# Side-chain choices in a nanobody against CbpM

The target is CbpM, a chaperone-modulator protein from Enterobacterales.

Target sequence: MAEIEITYTVTELCQSTGIMQDELVEVVGLGVIMPLEPEATVWVFDADALNNLKRARRLQHELDLDWSGVAMTLMLLERIEQLKKENDQLRRQLDRFVQTS

Starting nanobody (VHH) sequence: QVQLQESGGGLVQAGGSLRLSCTTSGFSTRFAIISWFRQAPGEEREFVGEITVALDITRYADSVKGRFTISRDNAKNTFYLQMNSLKTEDTAVYYCARLRSILGSPGDPKNYGPWGQGTQVTVSS

Computed backbone of the complex, before any changes:
């Protein structure tokens, strides 16, 4: 069964998150979200972009950060998650060696 | 618009070294994640390595660890891939690309773009 991809316009993203249109442009420029076709005259975004924007807006509001601060925070959180996954993988490998002793 | 242009490829003997350049424009590199990929004929694009600019962290595919180094020129929006101890299996067209979202899954070519023409590296035995 083909998966239906839901897309959102700039207006819909702004309405759903409460951010201003010029703020959305800044957030895209920082790479927090990207439109599906960045060169298109009309931007559309997927569900992952909406979810990431909601997360970004929550951080902005809760921590009183500018958008650059939000982008840095999100990048650091993503890298922490990647490091946790790597650590878990290495611990499982080490546990196998310990178990043979 | 966002552009990344590769250069510095060429013919080199096995065991030799080569430095590729990636010149960027149309975006701020401060929060960029820039990755190098390579593609041999008839193969899919293969992740080589990346730099996370804001964190000054690099990581590499196992096949190139210890031989390849990514660096950047802070003043010029230029990234470098220093390739040492080259092997014939390193022969490929090399590309640099930006991860489209800082929250995207790195390493998967679908999450990167736009793509340049690439630069050919040929390693002879």
């Amino acid at each position: 069964m083909a998966e239906i991809e839901i897309t959102y316009t700039v207006t819909e993203l702004c309405q759903s998150t409460g951010i201003m249109q010029d703020e959305l442009v800044e957030v895209v420029g920082l790479g927090v979200i990207m439109p599906l076709e960045p060169e298109a005259t009309v931007w559309v975004f997927d569900a992952d972009a909406l979810n990431n924007l909601k997360r970004a807006r929550r951080l902005q509001h809760e921590l009183d950060l500018d958008w650059s601060g939000v982008a840095m925070t999100l990048m650091l959180l993503e890298r922490i998650e990647q490091l946790k996954k790597e650590n878990d993988q290495l611990r499982r490998q080490l546990d196998r060696f310990v178990q043979t002793s | 618009q966002v552009q990344l242009q590769e250069s510095g490829g060429g013919l080199v003997q096995a065991g030799g070294s080569l430095r590729l350049s990636c010149t960027t424009s149309g975006f701020s590199t401060r929060f960029a994640i820039i990755s190098w990929f390579r593609q041999a004929p008839g193969e899919e694009r293969e992740f080589v390595g990346e730099i996370t600019v804001a964190l000054d962290i690099t990581r590499y595919a196992d096949s190139v660890k210890g031989r390849f180094t990514i660096s950047r020129d802070n003043a010029k929006n230029t990234f470098y891939l220093q390739m040492n101890s080259l092997k014939t299996e390193d022969t490929a067209v090399y590309y640099c690309a930006r991860l489209r979202s800082i929250l995207g899954s790195p390493g998967d070519p679908k999450n990167y773009g736009p793509w340049g023409q690439g630069t050919q590296v040929t390693v002879s035995s």

The site on CbpM combines a loop, running from Gly31 to Glu39, with a helical surface that includes Ala71, Met72, Leu74, Met75 and Arg79. Numbering is sequential along each chain and follows no antibody scheme. The structures and binding effects described here are all computed, not measured.

Each variant adds a mutation to the parent, meaning the best design so far, and is compared with it.

## 1. A54H

In the A54H variant, predicted recognition of the target is far poorer. In the parent, Ala54 of the binder's CDR2 rests against target Met72. With histidine, the complex cannot be modelled reliably. A plausible reading is that the larger, polar ring fits badly where a methyl group meets the methionine. Alanine stays.

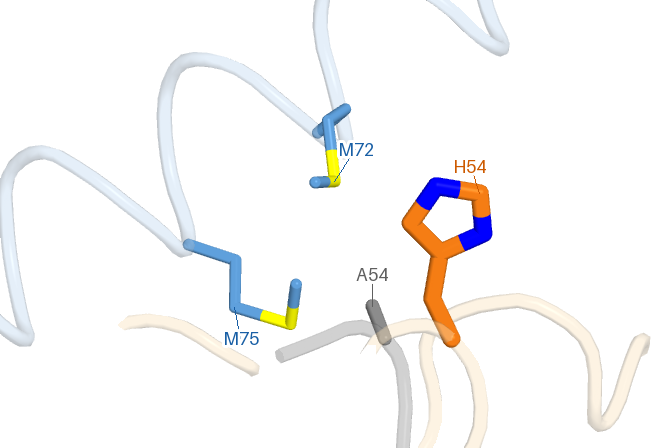
A54H with target Met72 and Met75, showing the old side chain in gray, the new one in orange and target residues in blue. Dashes in these pictures mark polar contacts in a single prediction; the discussion ignores those that don't recur across predictions.

## 2. L103F

Let's talk about L103F. It is predicted to hurt binding to the target. Binder Leu103, in CDR3, lies against target Asn52 and Leu74, whereas the phenylalanine variant has no dependable placement. Both side chains are hydrophobic, so the trouble may be the size and flat shape of the ring. Leucine is retained.

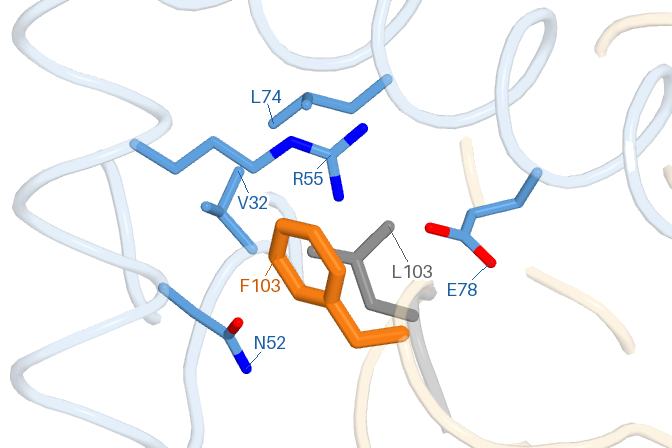
L103F with target Val32, Asn52, Arg55, Leu74 and Glu78.

## 3. L55W

Here is the binder carrying L55W, which underperforms the parent in modelled binding. Leu55 in CDR2 contacts target Met75, Leu76 and Arg79 along a helix. Tryptophan offers more nonpolar surface, but its rigid double ring may be too bulky for this spot. Its contacts cannot be assigned with confidence, and the parent stands.

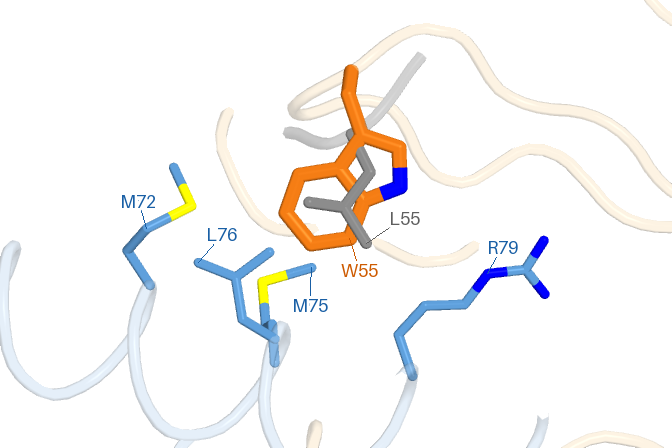
L55W beside target Met72, Met75, Leu76 and Arg79.

## 4. I33E

Against the target, the I33E variant is predicted to perform worse than the parent. Binder Ile33, in CDR1, has no persistent target contact in this parent, and the variant's binding geometry is uncertain, so contacts do not explain the loss. A charge may be unwelcome near a largely nonpolar interface. Isoleucine is kept.

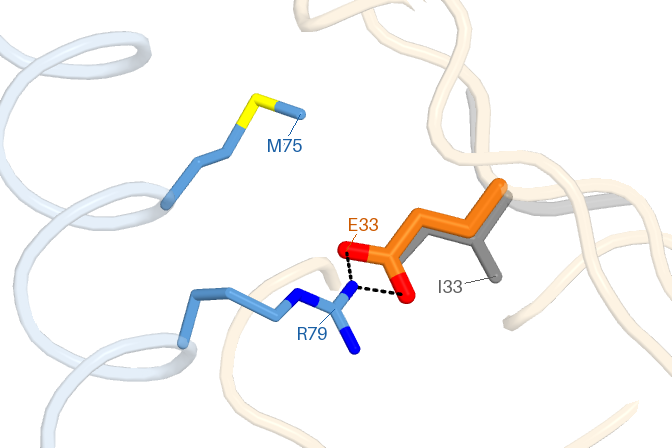
I33E with target Met75 and Arg79.

## 5. G113Y

For predicted binding to the target, G113Y is beneficial. Gly113 in CDR3 makes no lasting contact, whereas tyrosine reaches the target loop, lying against Pro38 and hydrogen bonding to Glu39. Elsewhere, binder Arg100 gains a hydrogen bond to the backbone of target Leu36, and binder Ala54 loses touch with target Met72.

Aromatic rings pair well with proline, so the gain probably reflects a fuller grip on the loop. G113Y is carried forward.

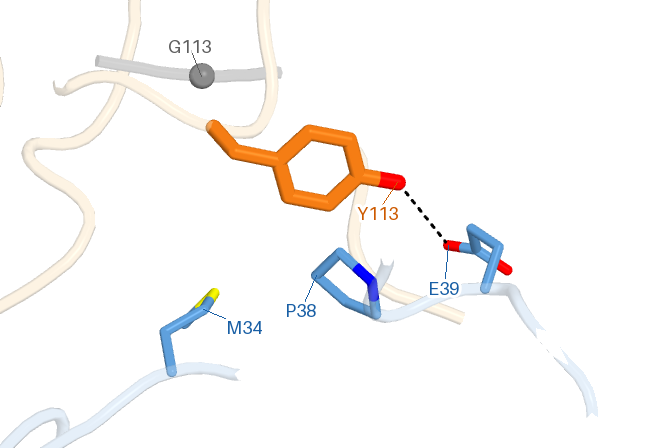
G113Y with target Met34, Pro38 and Glu39.

## 6. I102F

In the I102F variant, computed recognition of the target is better. Ile102 in CDR3 forms a main-chain hydrogen bond with the backbone of target Gly31 and nestles among Gly31, Val32, Ala71 and Met75. Phenylalanine keeps all of this and also reaches target Leu74. Meanwhile, target Met75 gains a contact with binder Thr52 and loses one that binder Ile33 makes in this parent.

The ring seems to fill the hydrophobic space between loop and helix more completely. The parent is now I102F/G113Y.

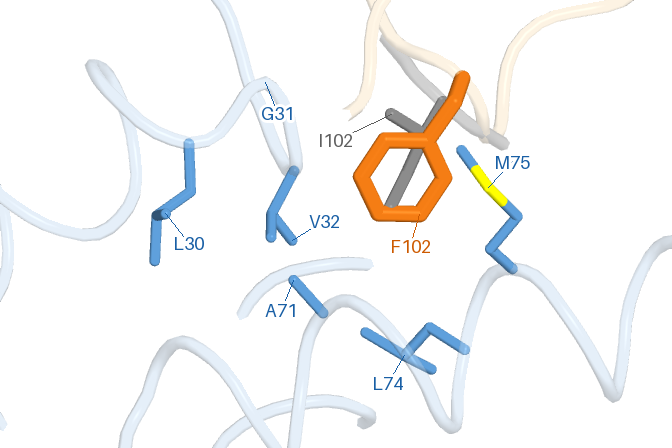
I102F among target Leu30, Gly31, Val32, Ala71, Leu74 and Met75.

## 7. F31Y

Consider F31Y. It is expected to hurt binding severely. In the parent, Phe31 of CDR1 sits against target Leu30, Ala71, Met72 and Met75, a thoroughly nonpolar patch. No trustworthy complex emerges with tyrosine. Since the only addition is a hydroxyl, the patch probably lacks either room for it or a partner to replace the water it would shed. Phenylalanine stays.

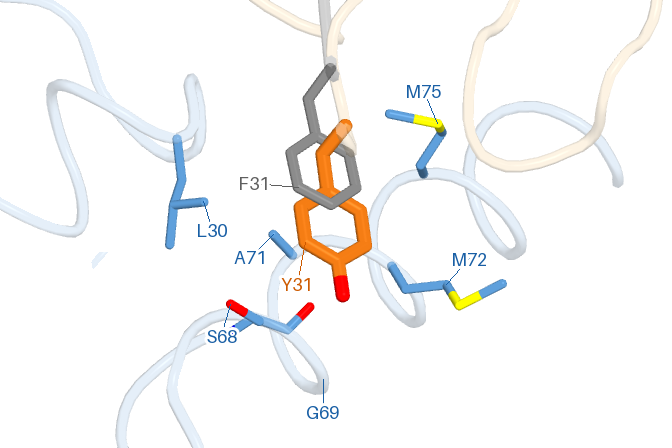
F31Y with target residues including Leu30, Ser68, Ala71, Met72 and Met75.

## 8. R100N

The binder carrying R100N falls far short of the parent in predicted binding. Arg100 in CDR3 lies along target Met34 and hydrogen bonds to the backbone of target Leu36, roles that suit a long side chain with a polar tip. Asparagine can also donate hydrogen bonds but is probably too short to do these jobs, although its placement is unresolved. Arginine is retained.

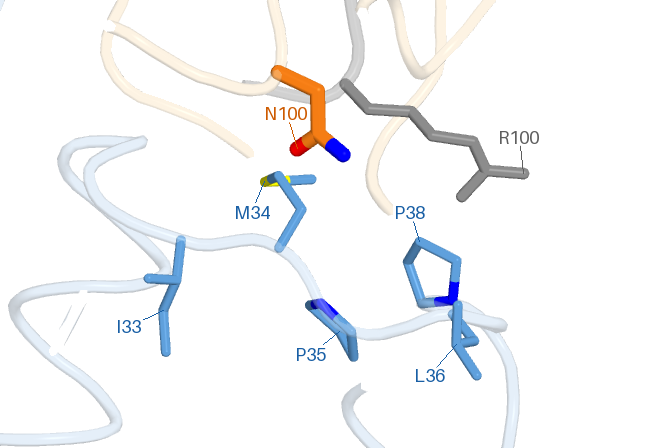
R100N beside target Ile33, Met34, Pro35, Leu36 and Pro38.

## 9. T52L

Against the target, the T52L variant is computed to perform worse than the parent. Thr52 in CDR2 touches target Met75. Leucine, although larger and more hydrophobic, holds no regular contact with the target, and binder Leu103 also loses its contact with target Glu78. Added hydrophobic bulk apparently helps little unless it settles against something. The mutation is dropped.

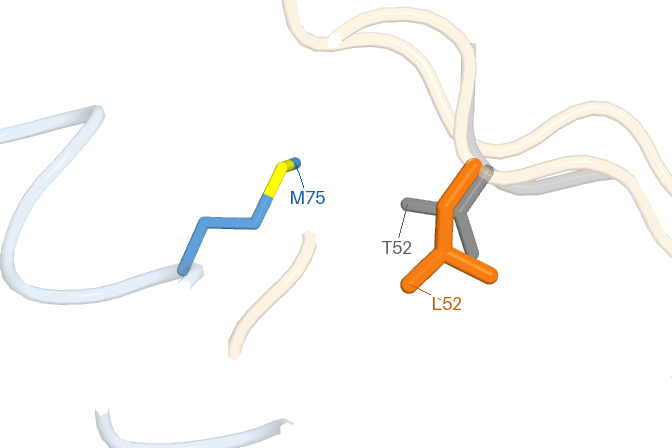
T52L with target Met75.

## 10. F31I

For modelled binding to the target, F31I is strongly detrimental. Where binder Phe31 spans target Leu30, Ala71, Met72 and Met75, isoleucine reaches only Ala71. Binder Ala54 regains target Met72, while binder Leu103 loses target Glu78. This suggests that being nonpolar is not enough here, since a shorter, branched side chain cannot cover the patch as the ring does. The parent is unchanged.

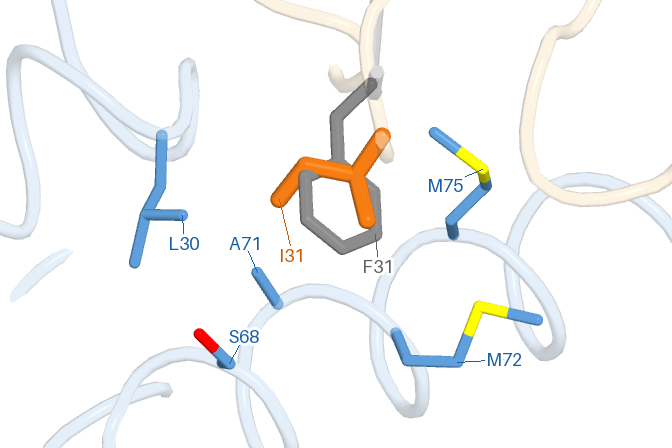
F31I with target Leu30, Ser68, Ala71, Met72 and Met75.

## 11. Y113N

In the Y113N variant, predicted recognition of the target is poorer. Binder Tyr113 rests on target Pro38 in this parent, and asparagine only grazes that residue. Asparagine remains capable of hydrogen bonding but lacks a broad face, which supports the idea that the ring's contact with proline matters. Tyrosine is kept.

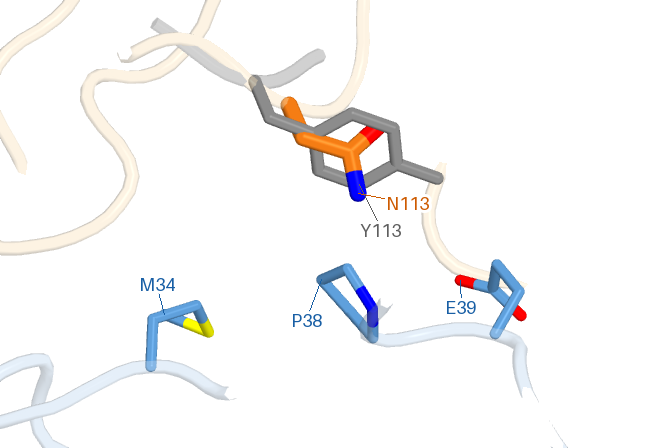
Y113N with target Met34, Pro38 and Glu39.

## 12. F102L

Let's turn to F102L. It is predicted to weaken binding greatly. Binder Phe102 bridges Gly31 and Val32 of the target loop and Ala71, Leu74 and Met75 of the helix. The leucine variant yields no well-defined binding mode. As isoleucine also ranks below phenylalanine here, smaller aliphatic side chains seem to underfill the space. Phe102 remains.

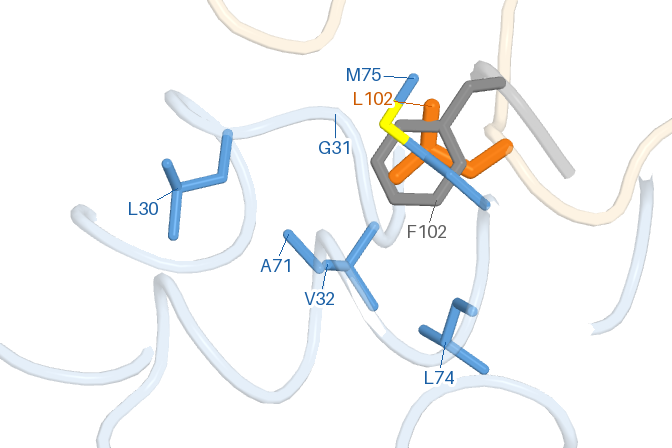
F102L among target Leu30, Gly31, Val32, Ala71, Leu74 and Met75.

## 13. F31V

Here is the binder carrying F31V, which underperforms the parent by a wide margin in computed binding. Its position on the target is too uncertain for contacts to be read. Valine is smaller even than isoleucine, so it presumably cannot replace the reach of binder Phe31 across target Leu30, Ala71, Met72 and Met75. The parent stands.

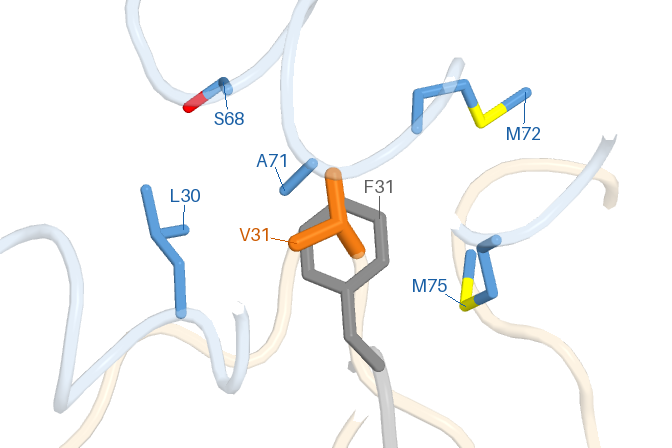
F31V with target Leu30, Ser68, Ala71, Met72 and Met75.

## 14. F102Y

Against the target, the F102Y variant is predicted to perform far worse than the parent. The ring of binder Phe102 meets the nonpolar side chains of target Val32, Ala71, Leu74 and Met75. Tyrosine keeps the ring, yet gives no reliable model of the complex. Its hydroxyl may clash or be buried without a partner. Phenylalanine is retained.

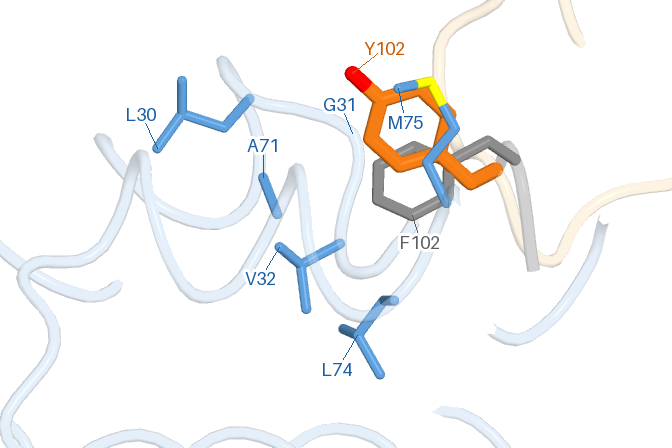
F102Y among target Leu30, Gly31, Val32, Ala71, Leu74 and Met75.

## 15. S101T

For predicted binding to the target, S101T is beneficial. Ser101 in CDR3 hydrogen bonds to the backbone of target Gly31 and Val32, and threonine does the same, so the contacts do not account for the gain. One possibility is that the extra methyl group restricts the residue's motion and steadies its bonding geometry. S101T joins the parent.

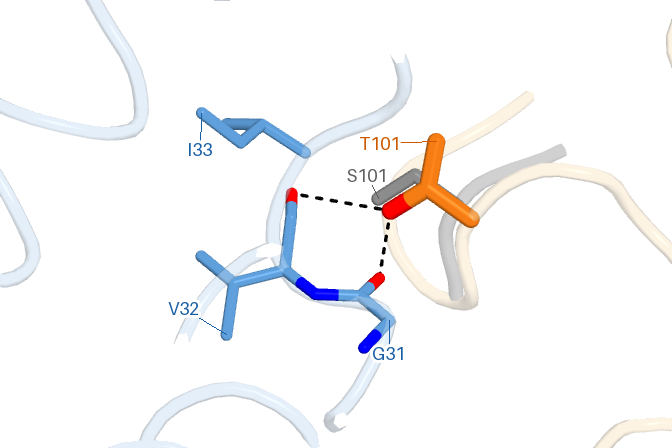
S101T with target Gly31, Val32 and Ile33.

## 16. F102Y with Thr101 present

In the F102Y variant of this new parent, modelled recognition of the target is far poorer. Binder Phe102 still has its backbone hydrogen bond to target Gly31 and the same nonpolar neighbors, while the tyrosine version again cannot be placed with confidence. The repeat suggests that the hydroxyl is poorly tolerated whether serine or threonine sits next door. The mutation is not kept.

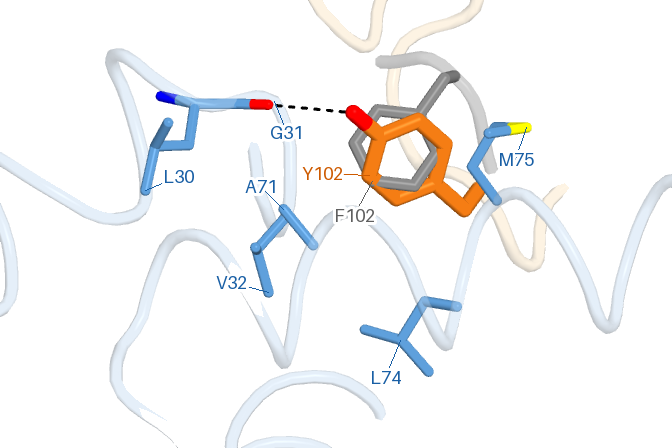
F102Y with target Leu30, Gly31, Val32, Ala71, Leu74 and Met75.

## The resulting design

The best design of the series is S101T/I102F/G113Y. It ranks far above the start in predicted binding, and its interface is modelled with confidence.

Final sequence: QVQLQESGGGLVQAGGSLRLSCTTSGFSTRFAIISWFRQAPGEEREFVGEITVALDITRYADSVKGRFTISRDNAKNTFYLQMNSLKTEDTAVYYCARLRTFLGSPGDPKNYYPWGQGTQVTVSS

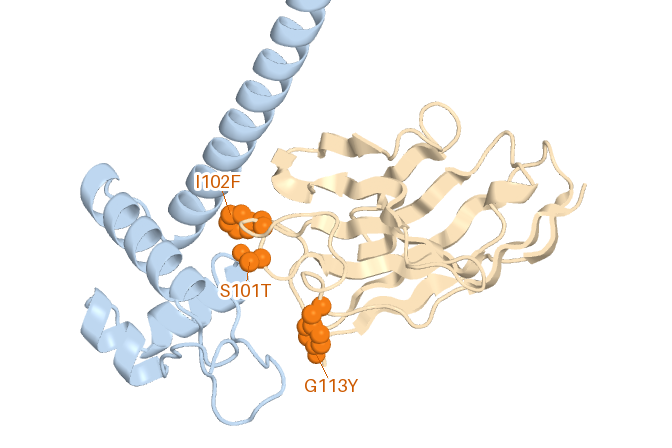
The whole final complex, with the target in pale blue, the binder in pale orange and side chains that differ from the start as orange spheres.

## What CbpM wants from a binder

The predictions favor phenylalanine at binder positions 31 and 102. Phe31 covers target Leu30, Ala71, Met72 and Met75, while Phe102 fits between the loop and the helix. At both positions, tyrosine and the smaller aliphatic residues tried fare worse.

Along the target loop, the favored CDR3 has threonine at 101 to hydrogen bond with the backbone of Gly31 and Val32, a long arginine at 100 against Met34, and tyrosine at 113 to meet Pro38 and Glu39. Asparagine is a poorer substitute at both 100 and 113.

Around this core, the predictions favor modest side chains on the binder: Thr52 against target Met75, Leu55 against Met75, Leu76 and Arg79, Leu103 against Asn52, Leu74 and Glu78, and a small alanine at 54. They argue against the bulkier replacements tried at these positions, and against glutamate at binder position 33.